The target is a bacterial HTH crp-type domain-containing protein.

Target sequence: MDISTSRSPLGNRLLAALSEADFQRIAPDLIEVSLSLGQILHEPQEKIETVYFPTEAMISLVSIMEDGSTVEVGIVGNDGMLGYPVYLGGVQSHTRAIVQSPGKALQMNAILLKNEFDQGGFFQRLLLVYTQVFLAQVTQTAACNRFHPTEERLARWLLQSQDFTGSEQLQLTQDFLSSMLGVRRASVTVAAGTLQQAGIIQYNRGKITILDRMALEGATCECYEIVRREYNRLFNFVESL

Starting minibinder sequence: RADEYLEASRRRVRKFREADDDDDDDEAREAFRRLFKRIIRKFKRRYKELGRDADEFDDFLDELDR

Co-folded model of the target and the binder:
Amino acid sequence: MDISTSRSPLGNRLLAALSEADFQRIAPDLIEVSLSLGQILHEPQEKIETVYFPTEAMISLVSIMEDGSTVEVGIVGNDGMLGYPVYLGGVQSHTRAIVQSPGKALQMNAILLKNEFDQGGFFQRLLLVYTQVFLAQVTQTAACNRFHPTEERLARWLLQSQDFTGSEQLQLTQDFLSSMLGVRRASVTVAAGTLQQAGIIQYNRGKITILDRMALEGATCECYEIVRREYNRLFNFVESL
Amino acid sequence: RADEYLEASRRRVRKFREADDDDDDDEAREAFRRLFKRIIRKFKRRYKELGRDADEFDDFLDELDR
Repeated sequence: MDISTSRSPLGNRLLAALSEADFQRIAPDLIEVSLSLGQILHEPQEKIETVYFPTEAMISLVSIMEDGSTVEVGIVGNDGMLGYPVYLGGVQSHTRAIVQSPGKALQMNAILLKNEFDQGGFFQRLLLVYTQVFLAQVTQTAACNRFHPTEERLARWLLQSQDFTGSEQLQLTQDFLSSMLGVRRASVTVAAGTLQQAGIIQYNRGKITILDRMALEGATCECYEIVRREYNRLFNFVESL
Repeated sequence: RADEYLEASRRRVRKFREADDDDDDDEAREAFRRLFKRIIRKFKRRYKELGRDADEFDDFLDELDR
């Protein structure tokens, strides 16, 4: 077997943290897929039968109200995995998972992931640490959504999206931003307009380009750095094991 | 190094002055002031965390209050 052909998934931080032996044990169960913008990976209350380790794609977890209004409550990028309920016992989620940035991911059957988790080895510990990281993101997003204005939340979202995709250019519309931020289109237009007029971003027909990341980091609320520091703390801890 | 925060703050003050347009849209100008103050205050904090004397940033903030 050519070992070089079996190690392609290092575009995902969780899979990259595995020992060679641990990775080789699960590699036969990983399937590379291309995820399309707007693709729905699960609906609320749907049994999760597939987990995803993004390598290029970015996945949004969206809460949907009875009146159809939405807000993004979490993001899964190349730092993590979609599907944590599979190993925590619930097997379903109350959120919609939707592909926010297209690209490649590695998918795995949920039962096979749970079997690997139940072995109690390093992969279990890694997934539990990631769950804590993801919980920190979600809980801080909840506070941010309650306390911070649209402009600061937009800046946070753009920074997080750049971190997860590696791209300063993001394919999105003001309607998508309205859905992700849980605000009216007009509020997004005002916030994006202010950032654009300040020379921090440029909006062109379905794309936002980050022109001045340093200024964008200055424009956002504290929630960006709180979550970023927690990510780095926990992944540095795991990588030192 | 820390000098990037000073240079970035000077750029924001300069851009704020250049954005003084012939329109009398006070809400847009106030939105700029709030945004640039937030940016410069965060740059001041980062500069202080690097062990530097950040008093010059108060001059930048005063410029935005005109």

Nothing here was measured in an experiment: all structures and binding effects are computational predictions.

## Variant 1: Y5M/R12F

Both edits fall in the binder's first helix. Y5 rests against target M214, while R12 forms a salt bridge with target D212 and a hydrogen bond to the backbone of A198. Relative to the parent sequence, the best design so far, Y5M/R12F is predicted to make a roughly equivalent binder and is not kept.

M5 still meets M214. F12 trades the polar contacts for packing against target I200 and A215, and binder R11 takes over the pairing with D212. These gains may offset the losses.

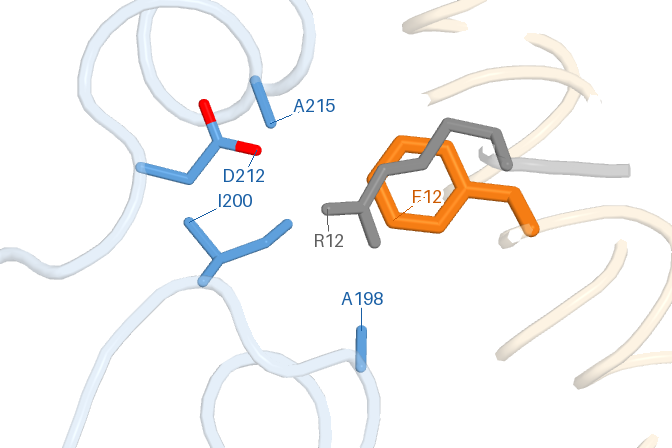
R12F, with the old side chain in gray, the new one in orange, and target A198, I200, D212 and A215 in blue. The close-ups each come from a single predicted structure, whose polar contacts are dashed; some don't hold up in repeat predictions, and the text doesn't count them.

## Variant 2: F32V

F32, in the binder's second helix, lies against target T194, Q197 and A198. With F32V in place, the target is predicted to be engaged better, and this variant becomes the parent sequence.

V32 retains Q197 and A198. Binder L35 now reaches target T194, and binder R12 and I39 both meet target A215, although binder K15 leaves A198. The smaller side chain probably lets its neighbors settle more closely onto the target.

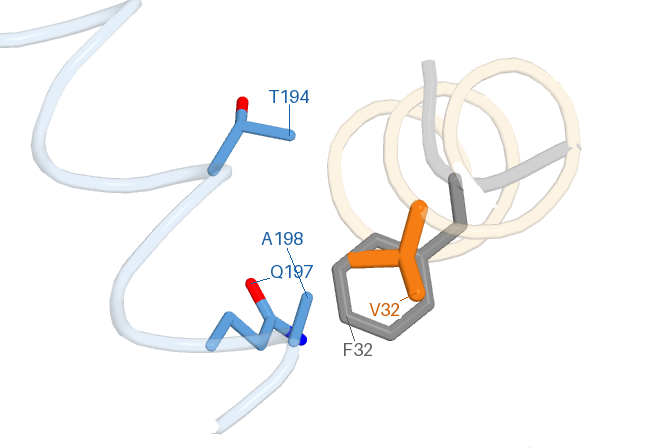
F32V beside target T194, Q197 and A198.

## Variant 3: E4K

E4, early in the binder's first helix, only grazes target M214. With E4K, the binder is expected to hold the target much as before, so the parent sequence stays.

K4 packs against M214, presumably through its long hydrocarbon stem, while binder I39 loses target A215. Reversing the charge here seems to matter little.

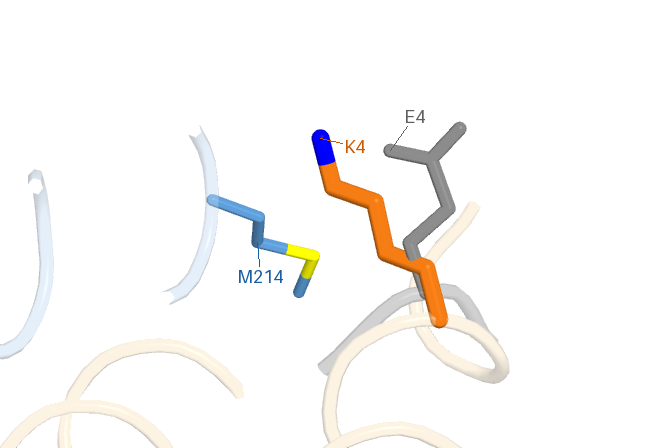
E4K beside target M214.

## Variant 4: R29S/I39Y

In the binder's second helix, R29 has no lasting contact with the target, whereas I39 sits against target A215, G218 and A219. The R29S/I39Y variant is predicted to bind far worse and is discarded.

The binder cannot be placed reliably on the target, so there are no new contacts to interpret. Alanine and glycine allow a helix to approach closely, and a plausible inference is that tyrosine is too bulky for this fit. An effect of R29S cannot be excluded.

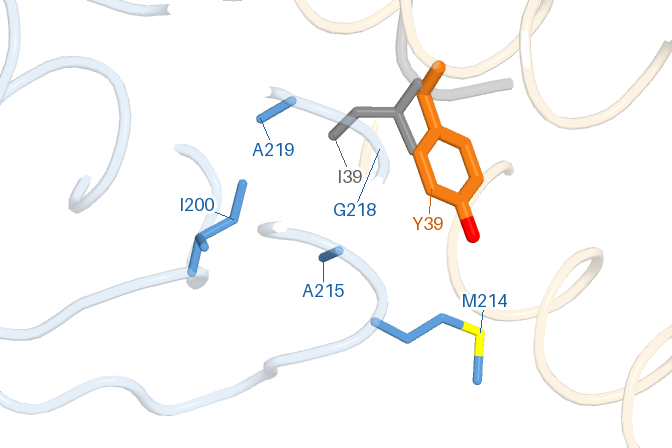
I39Y with target I200, M214, A215, G218 and A219.

## Variant 5: V32I/L35K

On the binder's second helix, V32 touches target Q197 and A198, and L35 nestles among target T194, L195 and A219. The modeled complex suggests that V32I/L35K greatly loosens binding, and the parent sequence is retained.

K35 exchanges leucine's packing for a salt bridge with target E151, while binder R38 loses its own bridge to that residue. I32 keeps only Q197. Placing a charge on a largely nonpolar patch is the likely problem, though the extra bulk at 32 may contribute.

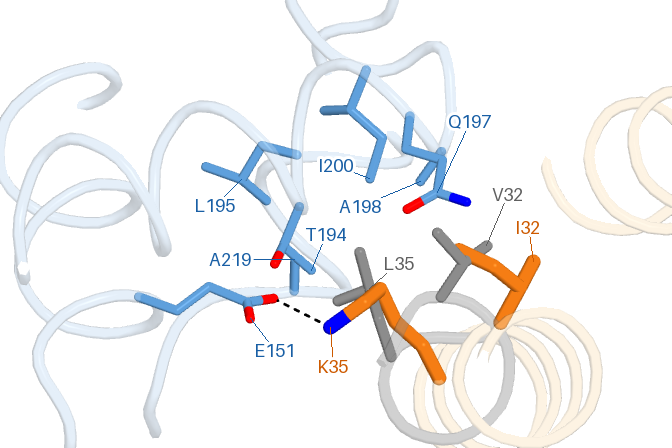
V32I/L35K with target E151, T194, L195, Q197, A198 and A219.

## Variant 6: E4Y/R11M

In the binder's first helix, E4 brushes target M214 and R11 forms a salt bridge with target D212. Relative to the parent sequence, E4Y/R11M makes a poorer predicted binder and is dropped.

Y4 packs against M214 and hydrogen-bonds to D212, but M11 finds no stable partner. Binder R12 also loses its hydrogen bond to target A198 and its packing on A215. A neutral hydrogen bond may be a poor substitute for R11's charge pair, although the two edits are not separated.

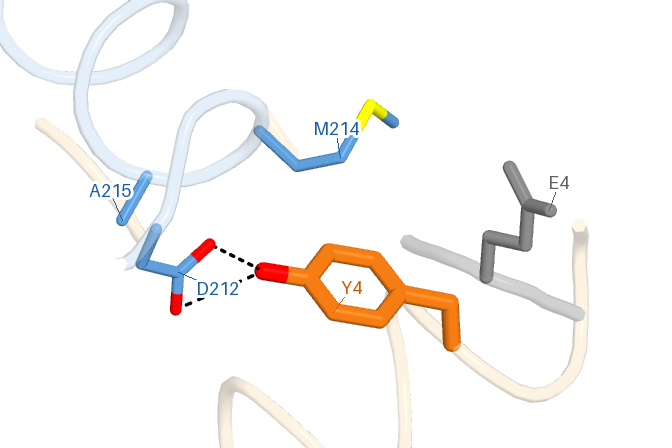
E4Y near target D212, M214 and A215.

## Variant 7: A19L/F36Y

A19, in the binder's first helix, makes no persistent target contact, and F36, in the second, leans on target A198. With A19L/F36Y in place, the target is predicted to be engaged better than by the parent sequence. Both edits are carried forward alongside F32V.

Y36 preserves the ring's packing and adds a hydrogen bond to the backbone of A198, while L19 lightly touches target Q197. Leucine and the added hydroxyl arrive together, so either or both could account for the gain.

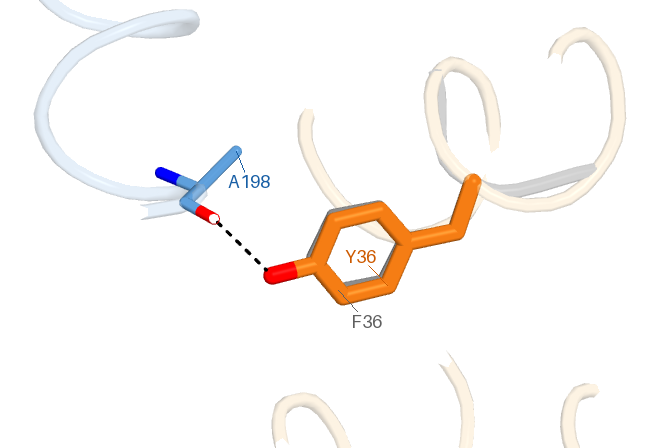
F36Y beside target A198.

## Variant 8: Y5A/A8K

Y5 and A8 lie a turn apart on the binder's first helix, with Y5 resting on target M214 and A8 just reaching it. With Y5A/A8K, the binder is expected to bind far less avidly, and neither edit is kept.

A5 scarcely reaches M214. K8 packs against M214 and forms a salt bridge with target D212, but binder R11 loses its bridge there. The variant probably suffers because it gives up a broad aromatic surface while merely replacing one charge pair with another.

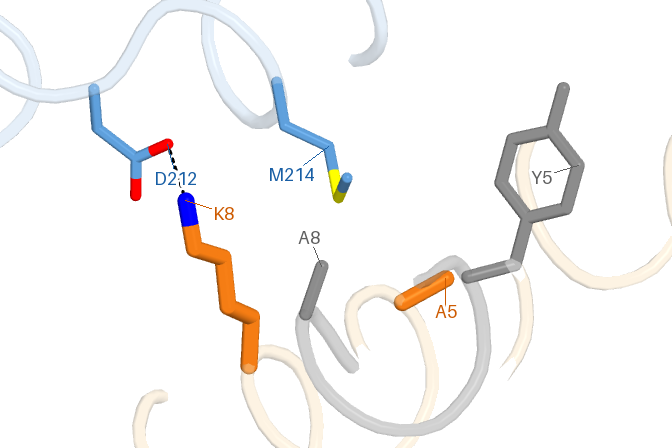
Y5A/A8K with target D212 and M214.

## Variant 9: A31N/Y36I

In the binder's second helix, A31 skims target T194, while Y36 packs against target A198 and hydrogen-bonds to its backbone. The A31N/Y36I variant is predicted to bind about equally well, leaving the parent sequence unchanged.

I36 makes no steady contact, and N31 only brushes target V190 and T194. Binder A8 and L35 gain packing on target M214 and L195, respectively, which may compensate. The tyrosine's hydrogen bond appears dispensable, at least in this combination.

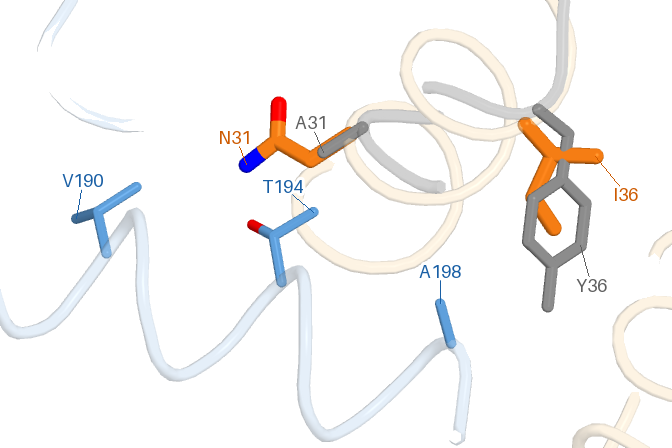
A31N/Y36I with target V190, T194 and A198.

## Variant 10: E7R/D25S

Neither E7, in the binder's first helix, nor D25, in the loop after it, has a stable partner on the target. The modeled complex suggests that E7R/D25S leaves binding essentially unchanged, and the edits are not adopted.

R7 and S25 find no partners either. Making the binder more positive apparently achieves little at positions that do not engage the target.

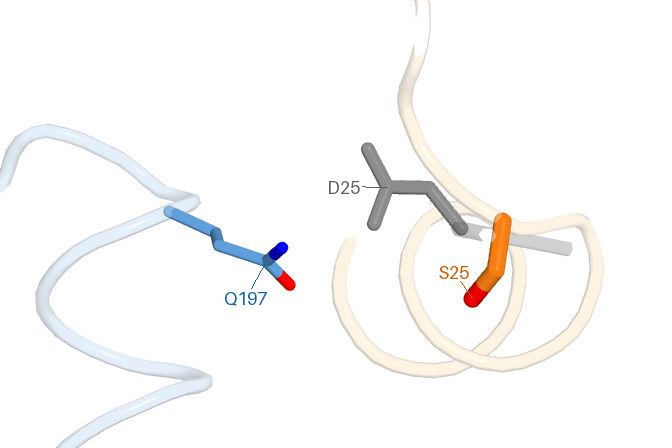
D25S with target Q197.

## Variant 11: E4K

This edit returns in a parent sequence that now includes A19L/F36Y, where binder E4 still only grazes target M214. Relative to that parent, E4K makes an equivalent binder in the predictions and is set aside.

Binder K4 and A8 both pack against M214. A little more contact with this methionine seems to add nothing useful, perhaps because binder Y5 and F43 already lie against it.

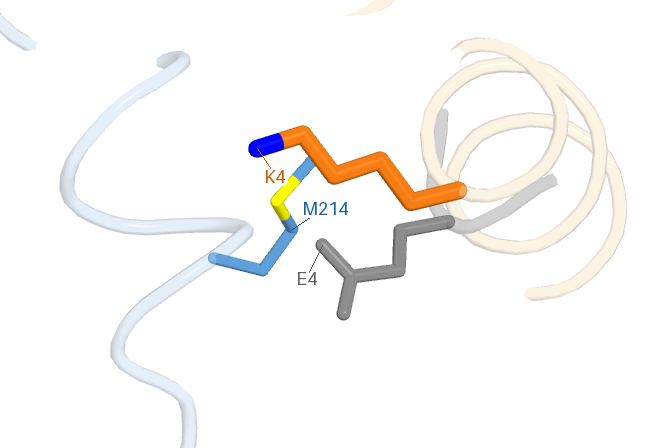
E4K next to target M214.

## Variant 12: K42R/R46F

In the binder's second helix, K42 hydrogen-bonds to the backbone of target E217 and T220 and lies over G218. R46 has a glancing contact with target E225. With K42R/R46F in place, predicted engagement of the target worsens, so the parent sequence stands.

R42 keeps lysine's contacts and adds packing and a backbone hydrogen bond at target C221. F46 has no steady partner, and binder R12 loses its hydrogen bond to target A198. The contacts do not clearly explain the decline.

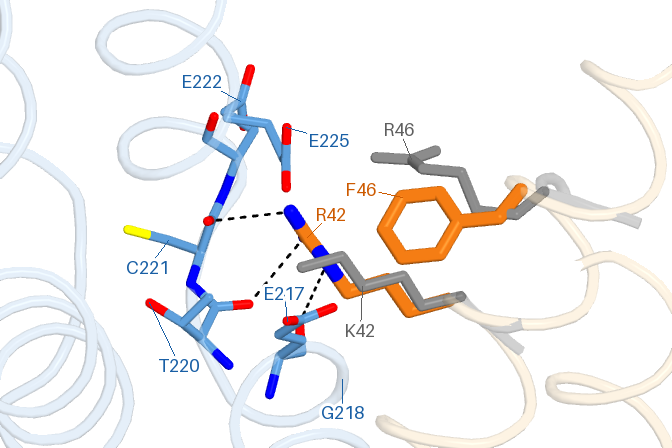
K42R/R46F with target E217, G218, T220, C221 and E225.

## Variant 13: R12N/R46H

Binder R12 pairs with target D212, hydrogen-bonds to the A198 backbone and rests on A215, while binder R46 just reaches target E225. With R12N/R46H, the binder is expected to bind about as before, and the edits are not retained.

N12 only skims A215, and H46 makes no lasting contact. However, binder K15 now forms a salt bridge with D212 and a hydrogen bond to the backbone of target G199. This neighboring lysine probably covers for the missing arginine.

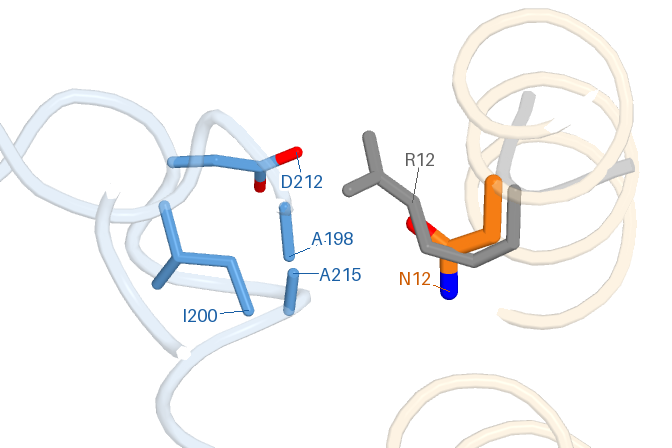
R12N with target A198, I200, D212 and A215.

## Variant 14: E4Q

This edit removes the charge from binder E4, at the fringe of target M214, with little change in size. The E4Q variant is predicted to bind about as well as the parent sequence, which stays in place.

Binder Q4 and A8 pack against M214, while binder R12 loses its hydrogen bond to target A198. Negative, positive and neutral side chains have now fared alike at position 4, suggesting that its charge is unimportant.

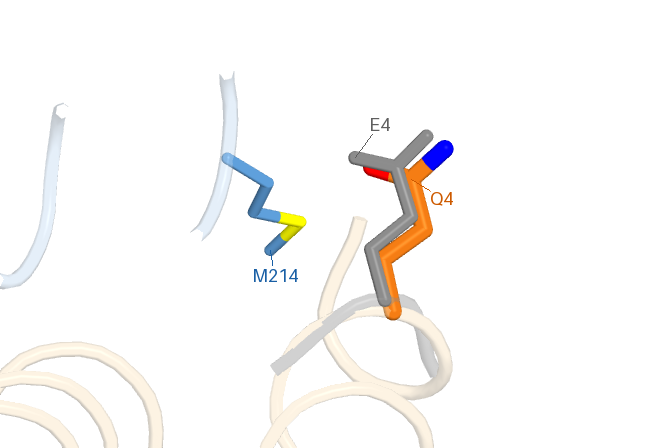
E4Q beside target M214.

## Variant 15: E4K/R12N

Both positions lie in the binder's first helix, where E4 brushes target M214 and R12 contacts target A198, D212 and A215. The modeled complex suggests that E4K/R12N makes no appreciable difference to binding, so it is not carried forward.

K4 rests on M214, N12 hardly reaches A215, and binder K15 again pairs with D212. That aspartate seems able to accept a positive partner from position 15 in place of 12.

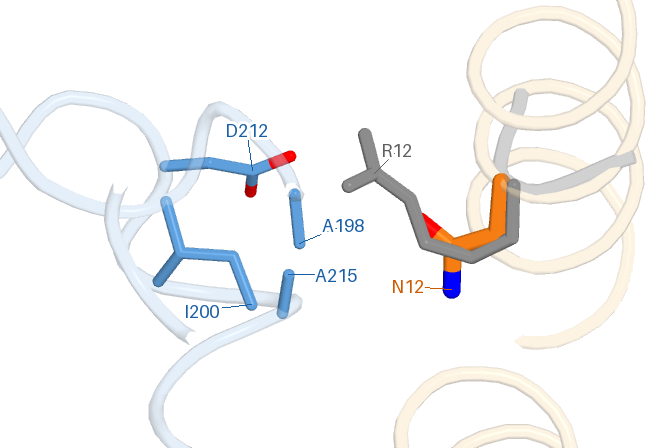
R12N near target A198, I200, D212 and A215.

## Variant 16: R12L/D24V

Binder R12 makes polar contacts with target A198 and D212 and packs against A215. D24, in the binder's acidic loop, has no consistent target contact. Relative to the parent sequence, R12L/D24V makes a better predicted binder and becomes the new parent.

V24 packs against target Q197, L12 lightly touches A215, and binder K15 takes up the salt bridge with D212. Since the other variants replacing R12 are neutral, the new loop contact is a plausible source of the gain, but neither edit is tested alone.

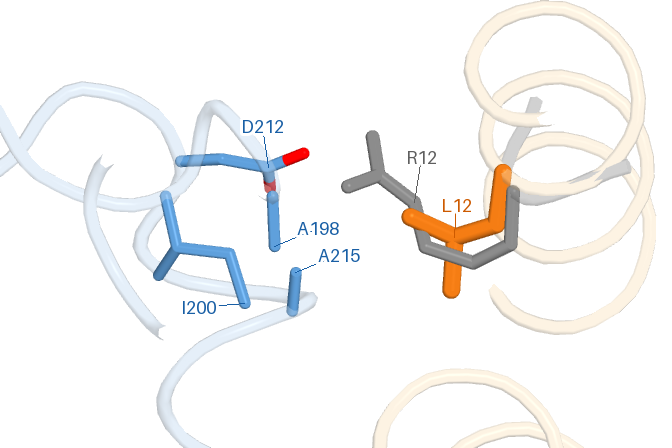
R12L with target A198, I200, D212 and A215.

## Variant 17: L35K/F43D

On the binder's second helix, L35 lies against target A219, and F43 covers target M214 and G218. With L35K/F43D, the binder is expected to bind far less avidly, and the parent sequence is kept.

D43 loses the ring's contacts. K35 touches target A198 and again pairs with E151, while binder R38 loses its bridge to E151 and its packing on target E152. Binder V24 also leaves target Q197. Charges probably fit poorly on this nonpolar face, though each edit's share of the loss is unknown.

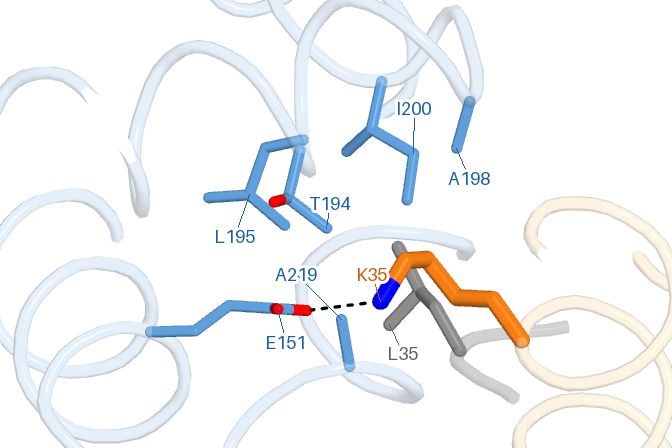
L35K with target E151, T194, L195, A198, I200 and A219.

## The resulting design

The best design is variant 16, which carries R12L/A19L/D24V/F32V/F36Y. It is predicted to bind far better than the starting sequence, and its interface is modeled with confidence.

Final sequence: RADEYLEASRRLVRKFRELDDDDVDDEAREAVRRLYKRIIRKFKRRYKELGRDADEFDDFLDELDR

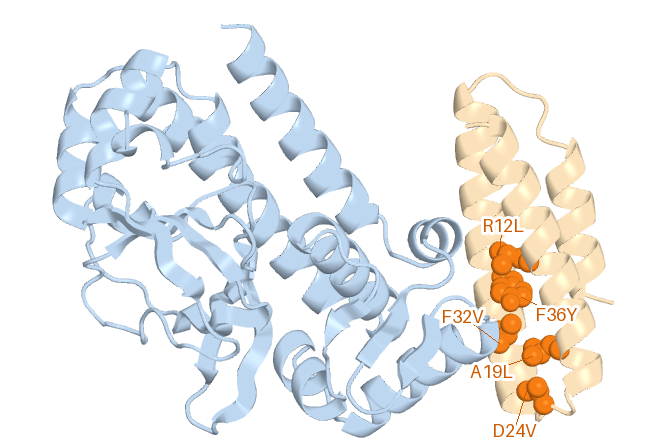
The final complex, with the target in pale blue, the binder in pale orange, and side chains that differ from the start as orange spheres.

## What this target wants from a binder

The predictions favor a nonpolar face on the binder's second helix, sized to fit the target's small side chains. Binder V32 meets target Q197 and A198, binder L35 meets A219, binder I39 covers G218 and A219, and binder F43 meets M214 and G218. Valine in place of phenylalanine at 32 is the only improvement traced to a single edit. Binder Y5 adds aromatic packing on target M214. The favored design also has nonpolar L19 and V24, the latter against target Q197, and Y36 on target A198, although that tyrosine appears replaceable.

Around this core, the predictions favor positive side chains. Binder R38 pairs with target E151 and E152, binder K42 hydrogen-bonds to the target backbone at E217 and T220, and binder R11 and K15 pair with target D212. Binder R1 also reaches target E217, though neither it nor R38 is tested by an edit. Binder positions 4 and 12 accept varied side chains.

The changes to avoid all come from paired edits, so individual blame is uncertain. The predictions disfavor variants that put charge at binder positions 35 or 43, place a large ring at 39, shrink Y5 while adding lysine at 8, give up the R11 salt bridge, or combine K42R with R46F. They do not reward a new salt bridge that displaces an existing one and comes at the cost of nonpolar packing.